Nanobody mutations at a helical site on PatD

The site on heterocyst frequency control protein PatD, from Cyanophyceae, posed a mixed chemical problem. Its helices exposed leucines and aromatic rings among arginines, lysine and acidic residues, so a binder had to cover greasy surface without stranding charges away from water. Every structure and binding effect described here was predicted by computer, and none was measured in a laboratory.

Target sequence: MNFSAYQQLKIDLQTLATDLTPLQQESGALVRQGQGFLSFWETQLAPLTGEQLPEKIYSAWRSLHTELYRGLRLLNTDLIFLQGSRSPNTQSQKQQQIQARLAQLDQYCTEIIKLGDRLTPEA

Starting nanobody (VHH): EVQLVESGGGLVQPGRSLTLSCAASGFTFDFYVIGWYRQAPGKQRELVAAIMLDYKHYADSVKGRFTISRDNAKNSIYLQMNSLRPEDTALYYCAAIDLLTADTYWGQGTQVTVSS

The predicted pose of the binder on its target:
Amino acid sequence: MNFSAYQQLKIDLQTLATDLTPLQQESGALVRQGQGFLSFWETQLAPLTGEQLPEKIYSAWRSLHTELYRGLRLLNTDLIFLQGSRSPNTQSQKQQQIQARLAQLDQYCTEIIKLGDRLTPEA
Amino acid sequence: EVQLVESGGGLVQPGRSLTLSCAASGFTFDFYVIGWYRQAPGKQRELVAAIMLDYKHYADSVKGRFTISRDNAKNSIYLQMNSLRPEDTALYYCAAIDLLTADTYWGQGTQVTVSS
């Protein structure tokens, strides 16, 4: 199973974390970012079934993969509401929540990539 | 096809409560943000509350007074409105936002009037 898609997702999550404030100033930009993450999921990650993984790795991978998808949907929801917020205090609180979610999703990607590293031969 | 039908609006006195309902069909809740918007005469439509999975979001003006909830078995969304004020007077809309397309589907609205 090719784990490179998780590395690309991790890069994109880190890029959004850096660019959150500038993108917030651009009309519709945060909404488009959320759409992009879900489109990337549908094309690159949803087809991964994990059926080729060893049994002892499959359970951990499936749990993380499921949580990653759930988190991307919640991220998109947060981005929609940050884009529409007019209150500076609410914007600041939502930004902090988004940064925490991005960090959590980054960590899920890291753990999945570590599972992939355990598949190297010899072993 | 996505369909949304609001109900439960009416005339109430300040300080009273009202529950709005939204019957939804044509989609599963797992991929849509479902919410309540309102539009007062001469004002722009504004978000009141929204729900996605277990996540709930509220406008600052209604926090602590309004509660959004979902009944998956009835495919319905509810807005419990407590401590109503004259400024809550508006046409209330149920909406569903497709997370992939950002398309928004609207109901026809239900009127809430808070007056002495």
């Amino acid at each position: 199973m090719n784990f490179s898609a998780y590395q690309q997702l991790k890069i994109d999550l880190q890029t959004l974390a850096t660019d959150l404030t500038p993108l917030q100033q651009e009309s519709g930009a945060l909404v488009r970012q959320g759409q992009g993450f879900l489109s990337f999921w549908e094309t690159q990650l949803a087809p991964l079934t994990g059926e080729q993984l060893p049994e002892k790795i499959y359970s951990a991978w499936r749990s993380l993969h499921t949580e990653l998808y759930r988190g991307l949907r919640l991220l998109n929801t947060d981005l929609i509401f940050l884009q529409g917020s007019r209150s500076p205090n609410t914007q600041s609180q939502k930004q902090q929540q988004i940064q925490a979610r991005l960090a959590q999703l980054d960590q899920y990607c890291t753990e999945i990539i570590k599972l992939g590293d355990r598949l190297t031969p010899e072993a | 096809e996505v369909q949304l039908v609001e109900s439960g609006g009416g005339l109430v006195q300040p300080g009273r409560s009202l529950t709005l309902s939204c019957a939804a069909s044509g989609f599963t809740f797992d991929f849509y943000v479902i919410g309540w918007y309102r539009q007062a005469p001469g004002k722009q439509r504004e978000l009141v509350a929204a729900i996605m999975l277990d996540y709930k979001h509220y406008a600052d003006s209604v926090k602590g007074r309004f509660t959004i909830s979902r009944d998956n078995a009835k495919n319905s969304i509810y807005l419990q409105m407590n401590s109503l004020r004259p400024e809550d007077t508006a046409l209330y809309y149920c909406a569903a936002i497709d997370l992939l397309t950002a398309d928004t589907y609207w109901g026809q609205g239900t009127q809430v009037t808070v007056s002495s």

Numbering is sequential along each chain and follows no antibody scheme. In the starting model, the binder's CDR1 and CDR2 lay along the target helix running from Y69 to F81, while CDR3 reached across to target Q35 and L38. Each step mutated the parent sequence, meaning the best design so far, and mutations were carried forward only where stated.

1. L53K put a lysine in CDR2, where leucine had rested against target R70, R73 and L74. The variant underperformed the parent sequence in silico, and the model could not place it reliably. A positive charge beside two arginines was probably a poor exchange for a nonpolar contact.

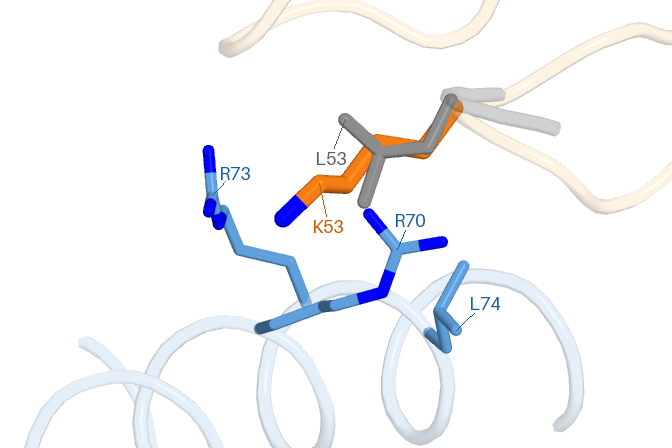
L53K laid onto the parent pose, with the old side chain in gray, the new one in orange and target R70, R73 and L74 in blue. Throughout, dashed lines are the polar contacts of just the one model drawn; some don't hold up in repeat predictions, and the text doesn't count them.

2. L99K changed a CDR3 leucine that touched target L38, R73 and N76 and hydrogen bonded to N76 through its backbone. The mutation was predicted to weaken binding. The nanobody adopted a different pose, with the lysine against target F81, suggesting that the original niche did not readily accept a charge.

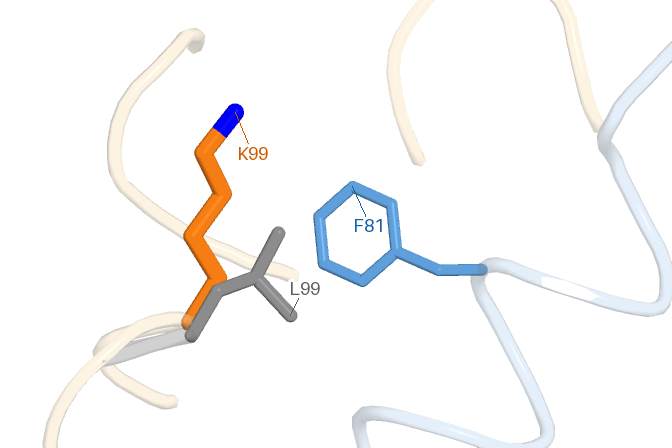
L99K near target F81, with the parent binder laid onto the new pose.

3. F31M replaced a CDR1 phenylalanine that leaned on target Y69. This variant scored far above the starting design and became the parent sequence. The methionine lay against target R73 instead. Its flexible, unbranched side chain may have followed the hydrocarbon stem of the arginine more easily than a rigid ring could.

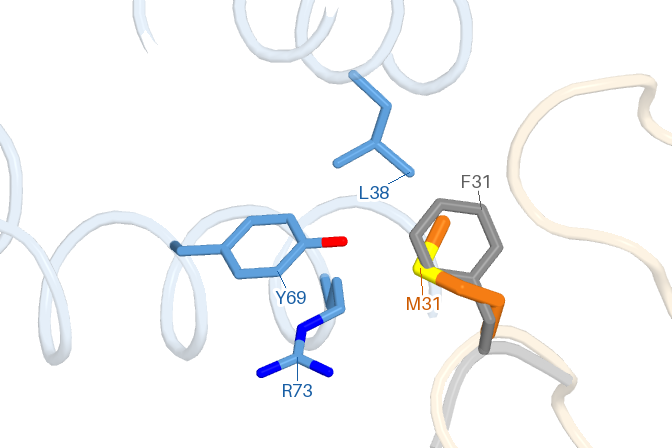
F31M with target L38, Y69 and R73.

4. D30L and L100F came together. Binder D30 had made a backbone hydrogen bond to target R73, and binder L100 had contacted target L38. The pair was predicted to bind far worse. L30 only grazed R73, while F100 met target L38 and E42 and formed a backbone hydrogen bond to Q35. Losing the CDR1 hydrogen bond may have mattered, but neither mutation was tested alone.

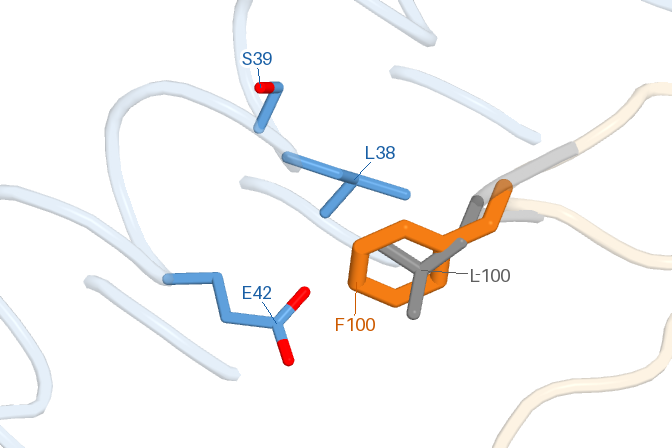
L100F with target L38, S39 and E42.

5. L99N put a small amide in place of the leucine lying against target L38, R73 and N76. By the model, the variant was much less likely to bind. The backbone hydrogen bond to N76 survived, but the packing did not, and binder M31, M52 and L53 lost contact with target R73, T77 and L74, respectively. The leucine apparently helped to seat the neighboring loops too.

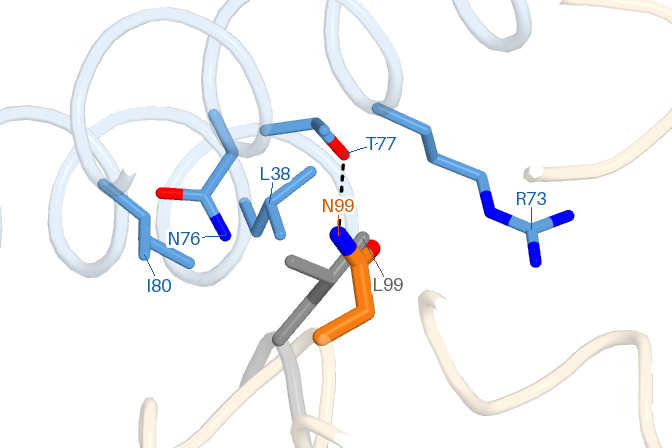
L99N with target L38, R73, N76, T77 and I80.

6. L100R placed an arginine in CDR3, where leucine had touched target L38. It outperformed the parent sequence in silico and was kept alongside F31M. The arginine formed a salt bridge with target E42, and its backbone hydrogen bonded to target Q35. Pairing with a nearby acid seemed to be worth more here than the nonpolar contact it replaced.

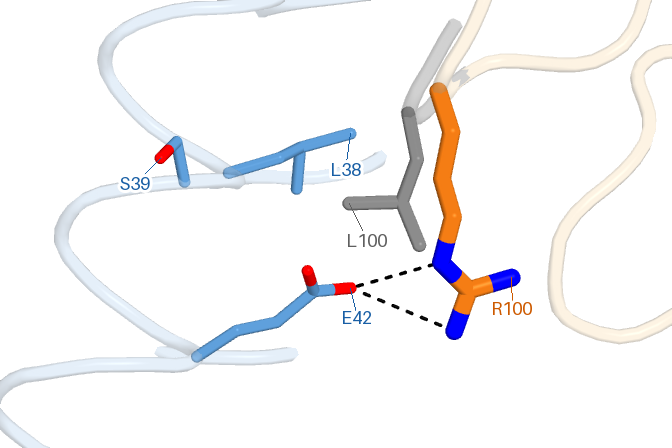
L100R with target L38, S39 and E42.

7. Y55W and L99Y enlarged two binder residues. Y55 had contacted target L74 and hydrogen bonded to K94, while L99 had sat against target L38, R73 and N76. The combination scored far below the parent sequence and gave no dependable docking arrangement. Either larger ring might have crowded the interface, but their effects could not be separated.

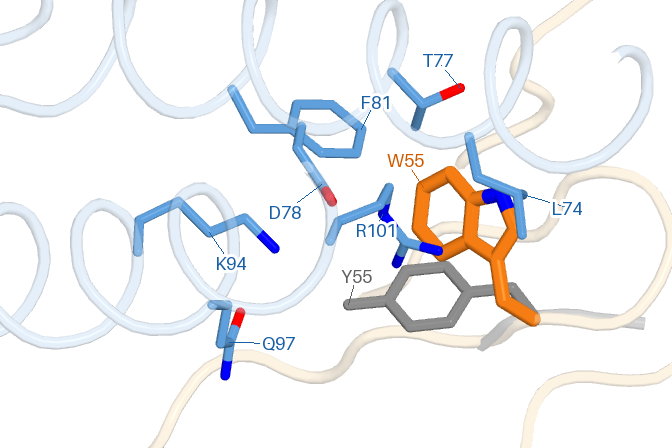
Y55W laid onto the parent pose, with target residues including L74, D78 and K94.

8. L53I swapped the leucine beside target R70, R73 and L74 for its isomer. Binding was predicted to weaken. Isoleucine still reached R70 and L74 but no longer R73. Since it branches closer to the backbone, the likely lesson was that shape mattered at this position as well as hydrophobicity.

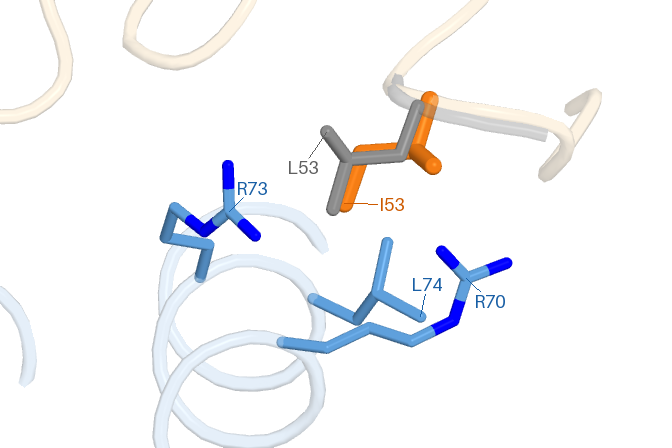
L53I with target R70, R73 and L74.

9. V33W introduced tryptophan where a CDR1 valine had nestled against target T77 and F81. The variant underperformed by a wide margin in silico, and its position on the target was uncertain. The indole was probably too large for the space between the nanobody and the helix.

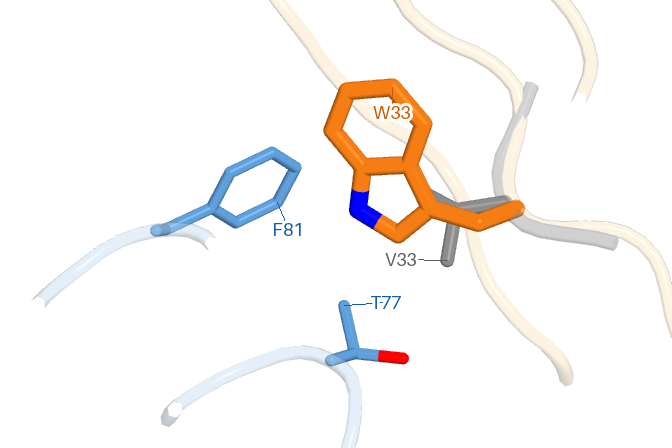
V33W laid onto the parent pose, with target T77 and F81.

10. M31F restored the starting phenylalanine in place of the methionine lying along target R73. The reversion was predicted to bind far worse. The ring returned to target Y69, and binder H57 lost its contact with target F81. This agreed with step 3 and suggested that the preference for methionine held with binder R100 present.

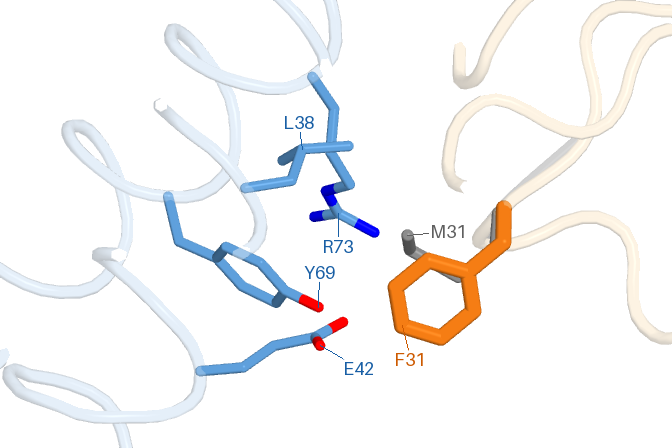
M31F with target L38, E42, Y69 and R73.

11. M52D and H57Y both altered CDR2. The methionine had spanned target R73, L74 and T77, and the histidine had touched target F81 and hydrogen bonded to K94. Together they scored far below the parent sequence. D52 gained a salt bridge to target R73 and a hydrogen bond to T77, and Y57 hydrogen bonded to target D78. However, binder M31, V33 and L53 lost contact with target R73, F81 and L74, respectively. The new polar bonds apparently could not repay the lost packing, though neither mutation could be blamed alone.

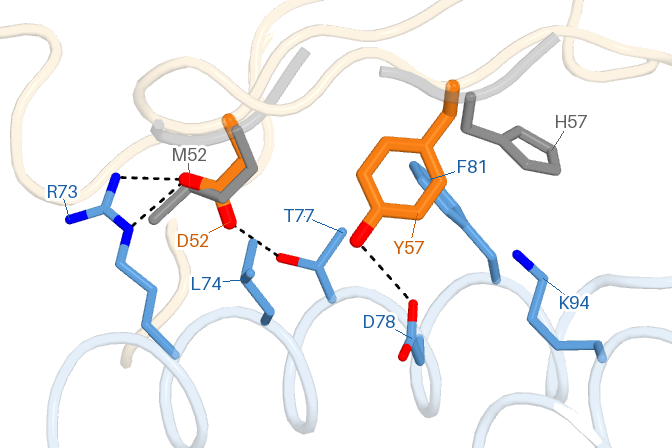
M52D and H57Y with target R73, L74, T77, D78, F81 and K94.

12. V33I and I34T changed adjacent CDR1 residues. The valine had contacted target T77 and F81, while I34 had no persistent target partner. The pair was predicted to strengthen binding, and both joined the parent sequence. I33 kept the same partners and T34 made no steady contact, so the contacts did not explain the gain. A snugger fit at 33 or an indirect effect of 34 was possible.

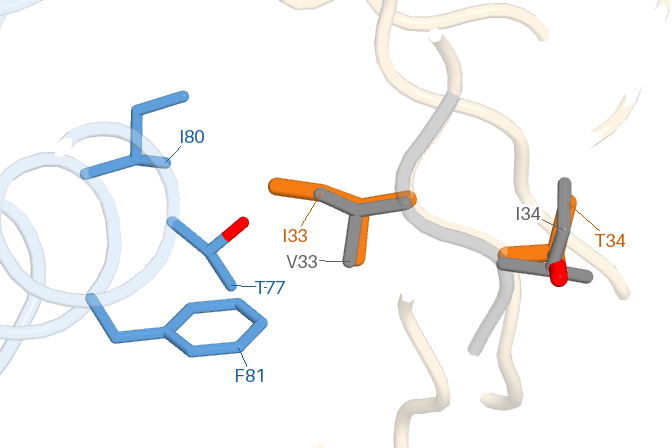
V33I and I34T with target T77, I80 and F81.

13. D54N and T101F were made together. Binder D54 had formed a salt bridge with target R70, and binder T101 a backbone hydrogen bond to target Q35. The model rated this variant less likely to bind. N54 had no lasting contact, and F101 kept its bond to Q35 while binder R100 lost its own. Framework D60 and K63 gained hydrogen bonds to target T90 and Q93. The missing salt bridge was a plausible cause, although this step did not isolate it.

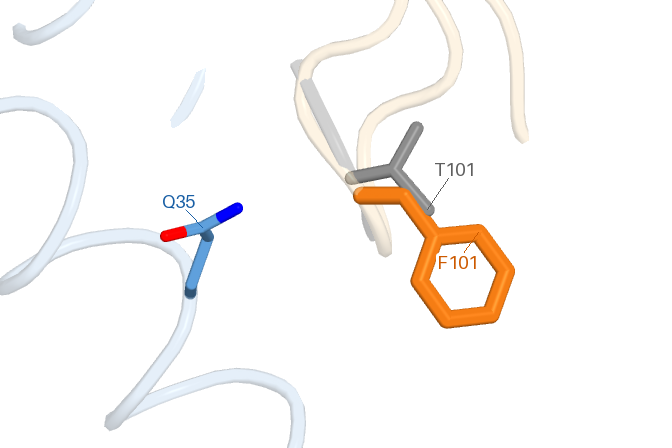
T101F with target Q35.

14. D54S changed only the aspartate paired with target R70. It was predicted to weaken binding greatly, and no well-defined complex emerged. Serine is short and neutral and cannot form a salt bridge, which supported the idea that this charge pair helped to position CDR2.

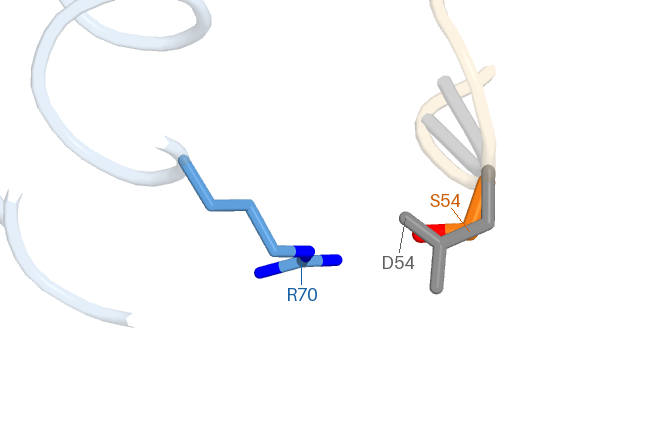
D54S laid onto the parent pose, with target R70.

15. Y55D and L99Q replaced the tyrosine that met target L74 and K94 and the leucine that now contacted target R73 and N76. The double mutant fell far below the parent sequence in silico. D55 held no steady contact, and Q99 merely brushed target L74. Binder M31 and M52 lost target R73 and L74, respectively, and binder R100 lost its bond to target Q35. Removing both nonpolar surfaces probably loosened the interface broadly.

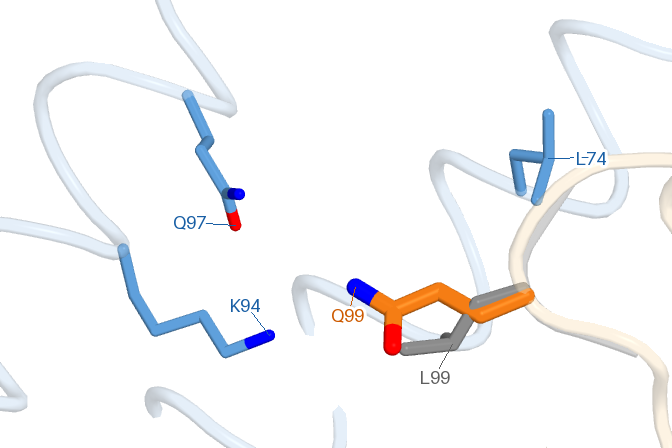
L99Q near target L74, K94 and Q97, with the parent binder laid onto the new pose.

16. A50N changed a CDR2 alanine that sat against the ring of target F81. The variant was far less likely to bind, by the model, which found no convincing placement for it. Asparagine is both larger and more polar, and either property could have disturbed a close fit against the ring.

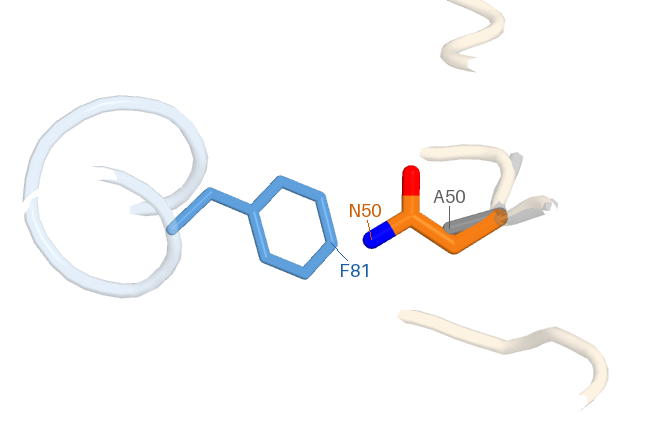
A50N laid onto the parent pose, with target F81.

17. L53D put an acid in place of the leucine touching target R70, R73 and L74. It scored far below the parent sequence. The aspartate formed a salt bridge with R73, and binder Y55 gained a hydrogen bond to target D78. Yet the leucine's packing vanished, and binder M31 and M52 lost target R73 and T77, respectively. Taken with steps 1 and 8, this suggested that neither charge could substitute for leucine's nonpolar shape.

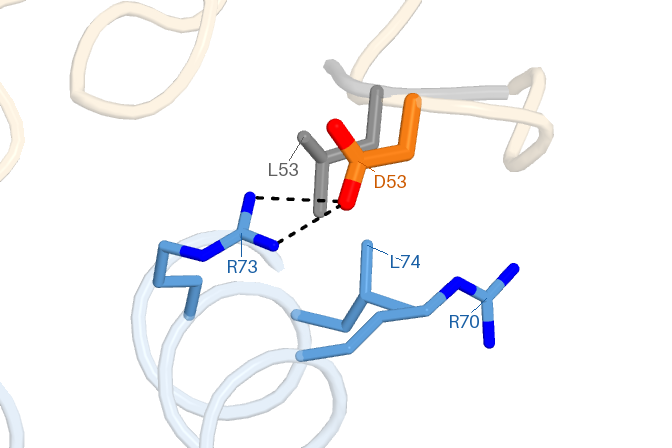
L53D with target R70, R73 and L74.

18. Y55F removed the hydroxyl from the tyrosine that lay against target L74 and hydrogen bonded to K94. The variant was predicted to bind far worse. The nanobody settled into another pose, with the phenylalanine against target Q83 and G84. The hydroxyl may therefore have helped to hold the ring in register on the target.

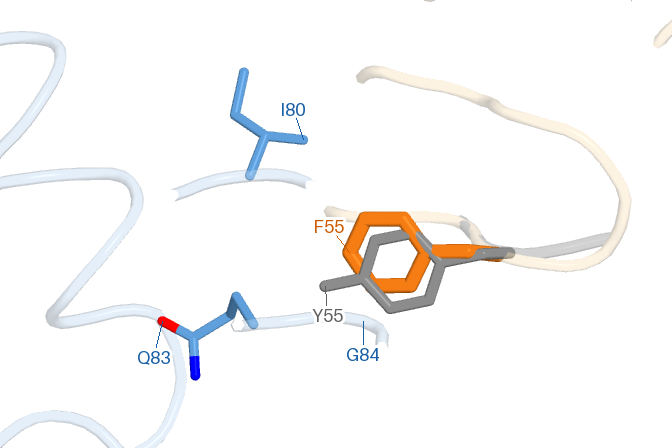
Y55F near target I80, Q83 and G84, with the parent binder laid onto the new pose.

The best design overall came from step 12 and carried F31M, V33I, I34T and L100R. It was predicted to bind far better than the starting nanobody, and its interface was modelled with confidence.

Final sequence: EVQLVESGGGLVQPGRSLTLSCAASGFTFDMYITGWYRQAPGKQRELVAAIMLDYKHYADSVKGRFTISRDNAKNSIYLQMNSLRPEDTALYYCAAIDLRTADTYWGQGTQVTVSS

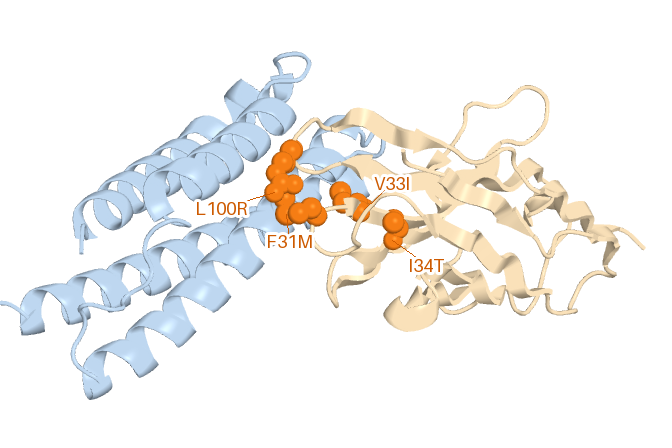
The whole final complex, with the target in pale blue, the binder in pale orange and side chains that differ from the start as orange spheres.

Against this target, the predictions favored well-fitted nonpolar side chains around target R73 and L74, despite the local positive charge. Binder M31, M52, L53 and L99 supplied that surface. Target F81 was covered by binder I33, L47, A50 and H57, with a small residue preferred at 50 and a medium aliphatic one at 33, although I33 was only tested together with T34.

Around that core, the predictions favored specific polar partners: an acid at binder 54 for target R70, an arginine at binder 100 for target E42, and a tyrosine at binder 55 for target K94. Backbone hydrogen bonds to target R73, N76 and Q35 added to these. By the model, the things to avoid in the binder were phenylalanine at 31, a bulky ring at 33, a larger polar residue at 50, charge at 53, polar or charged residues at 99, and loss of the acid at 54 or the hydroxyl at 55.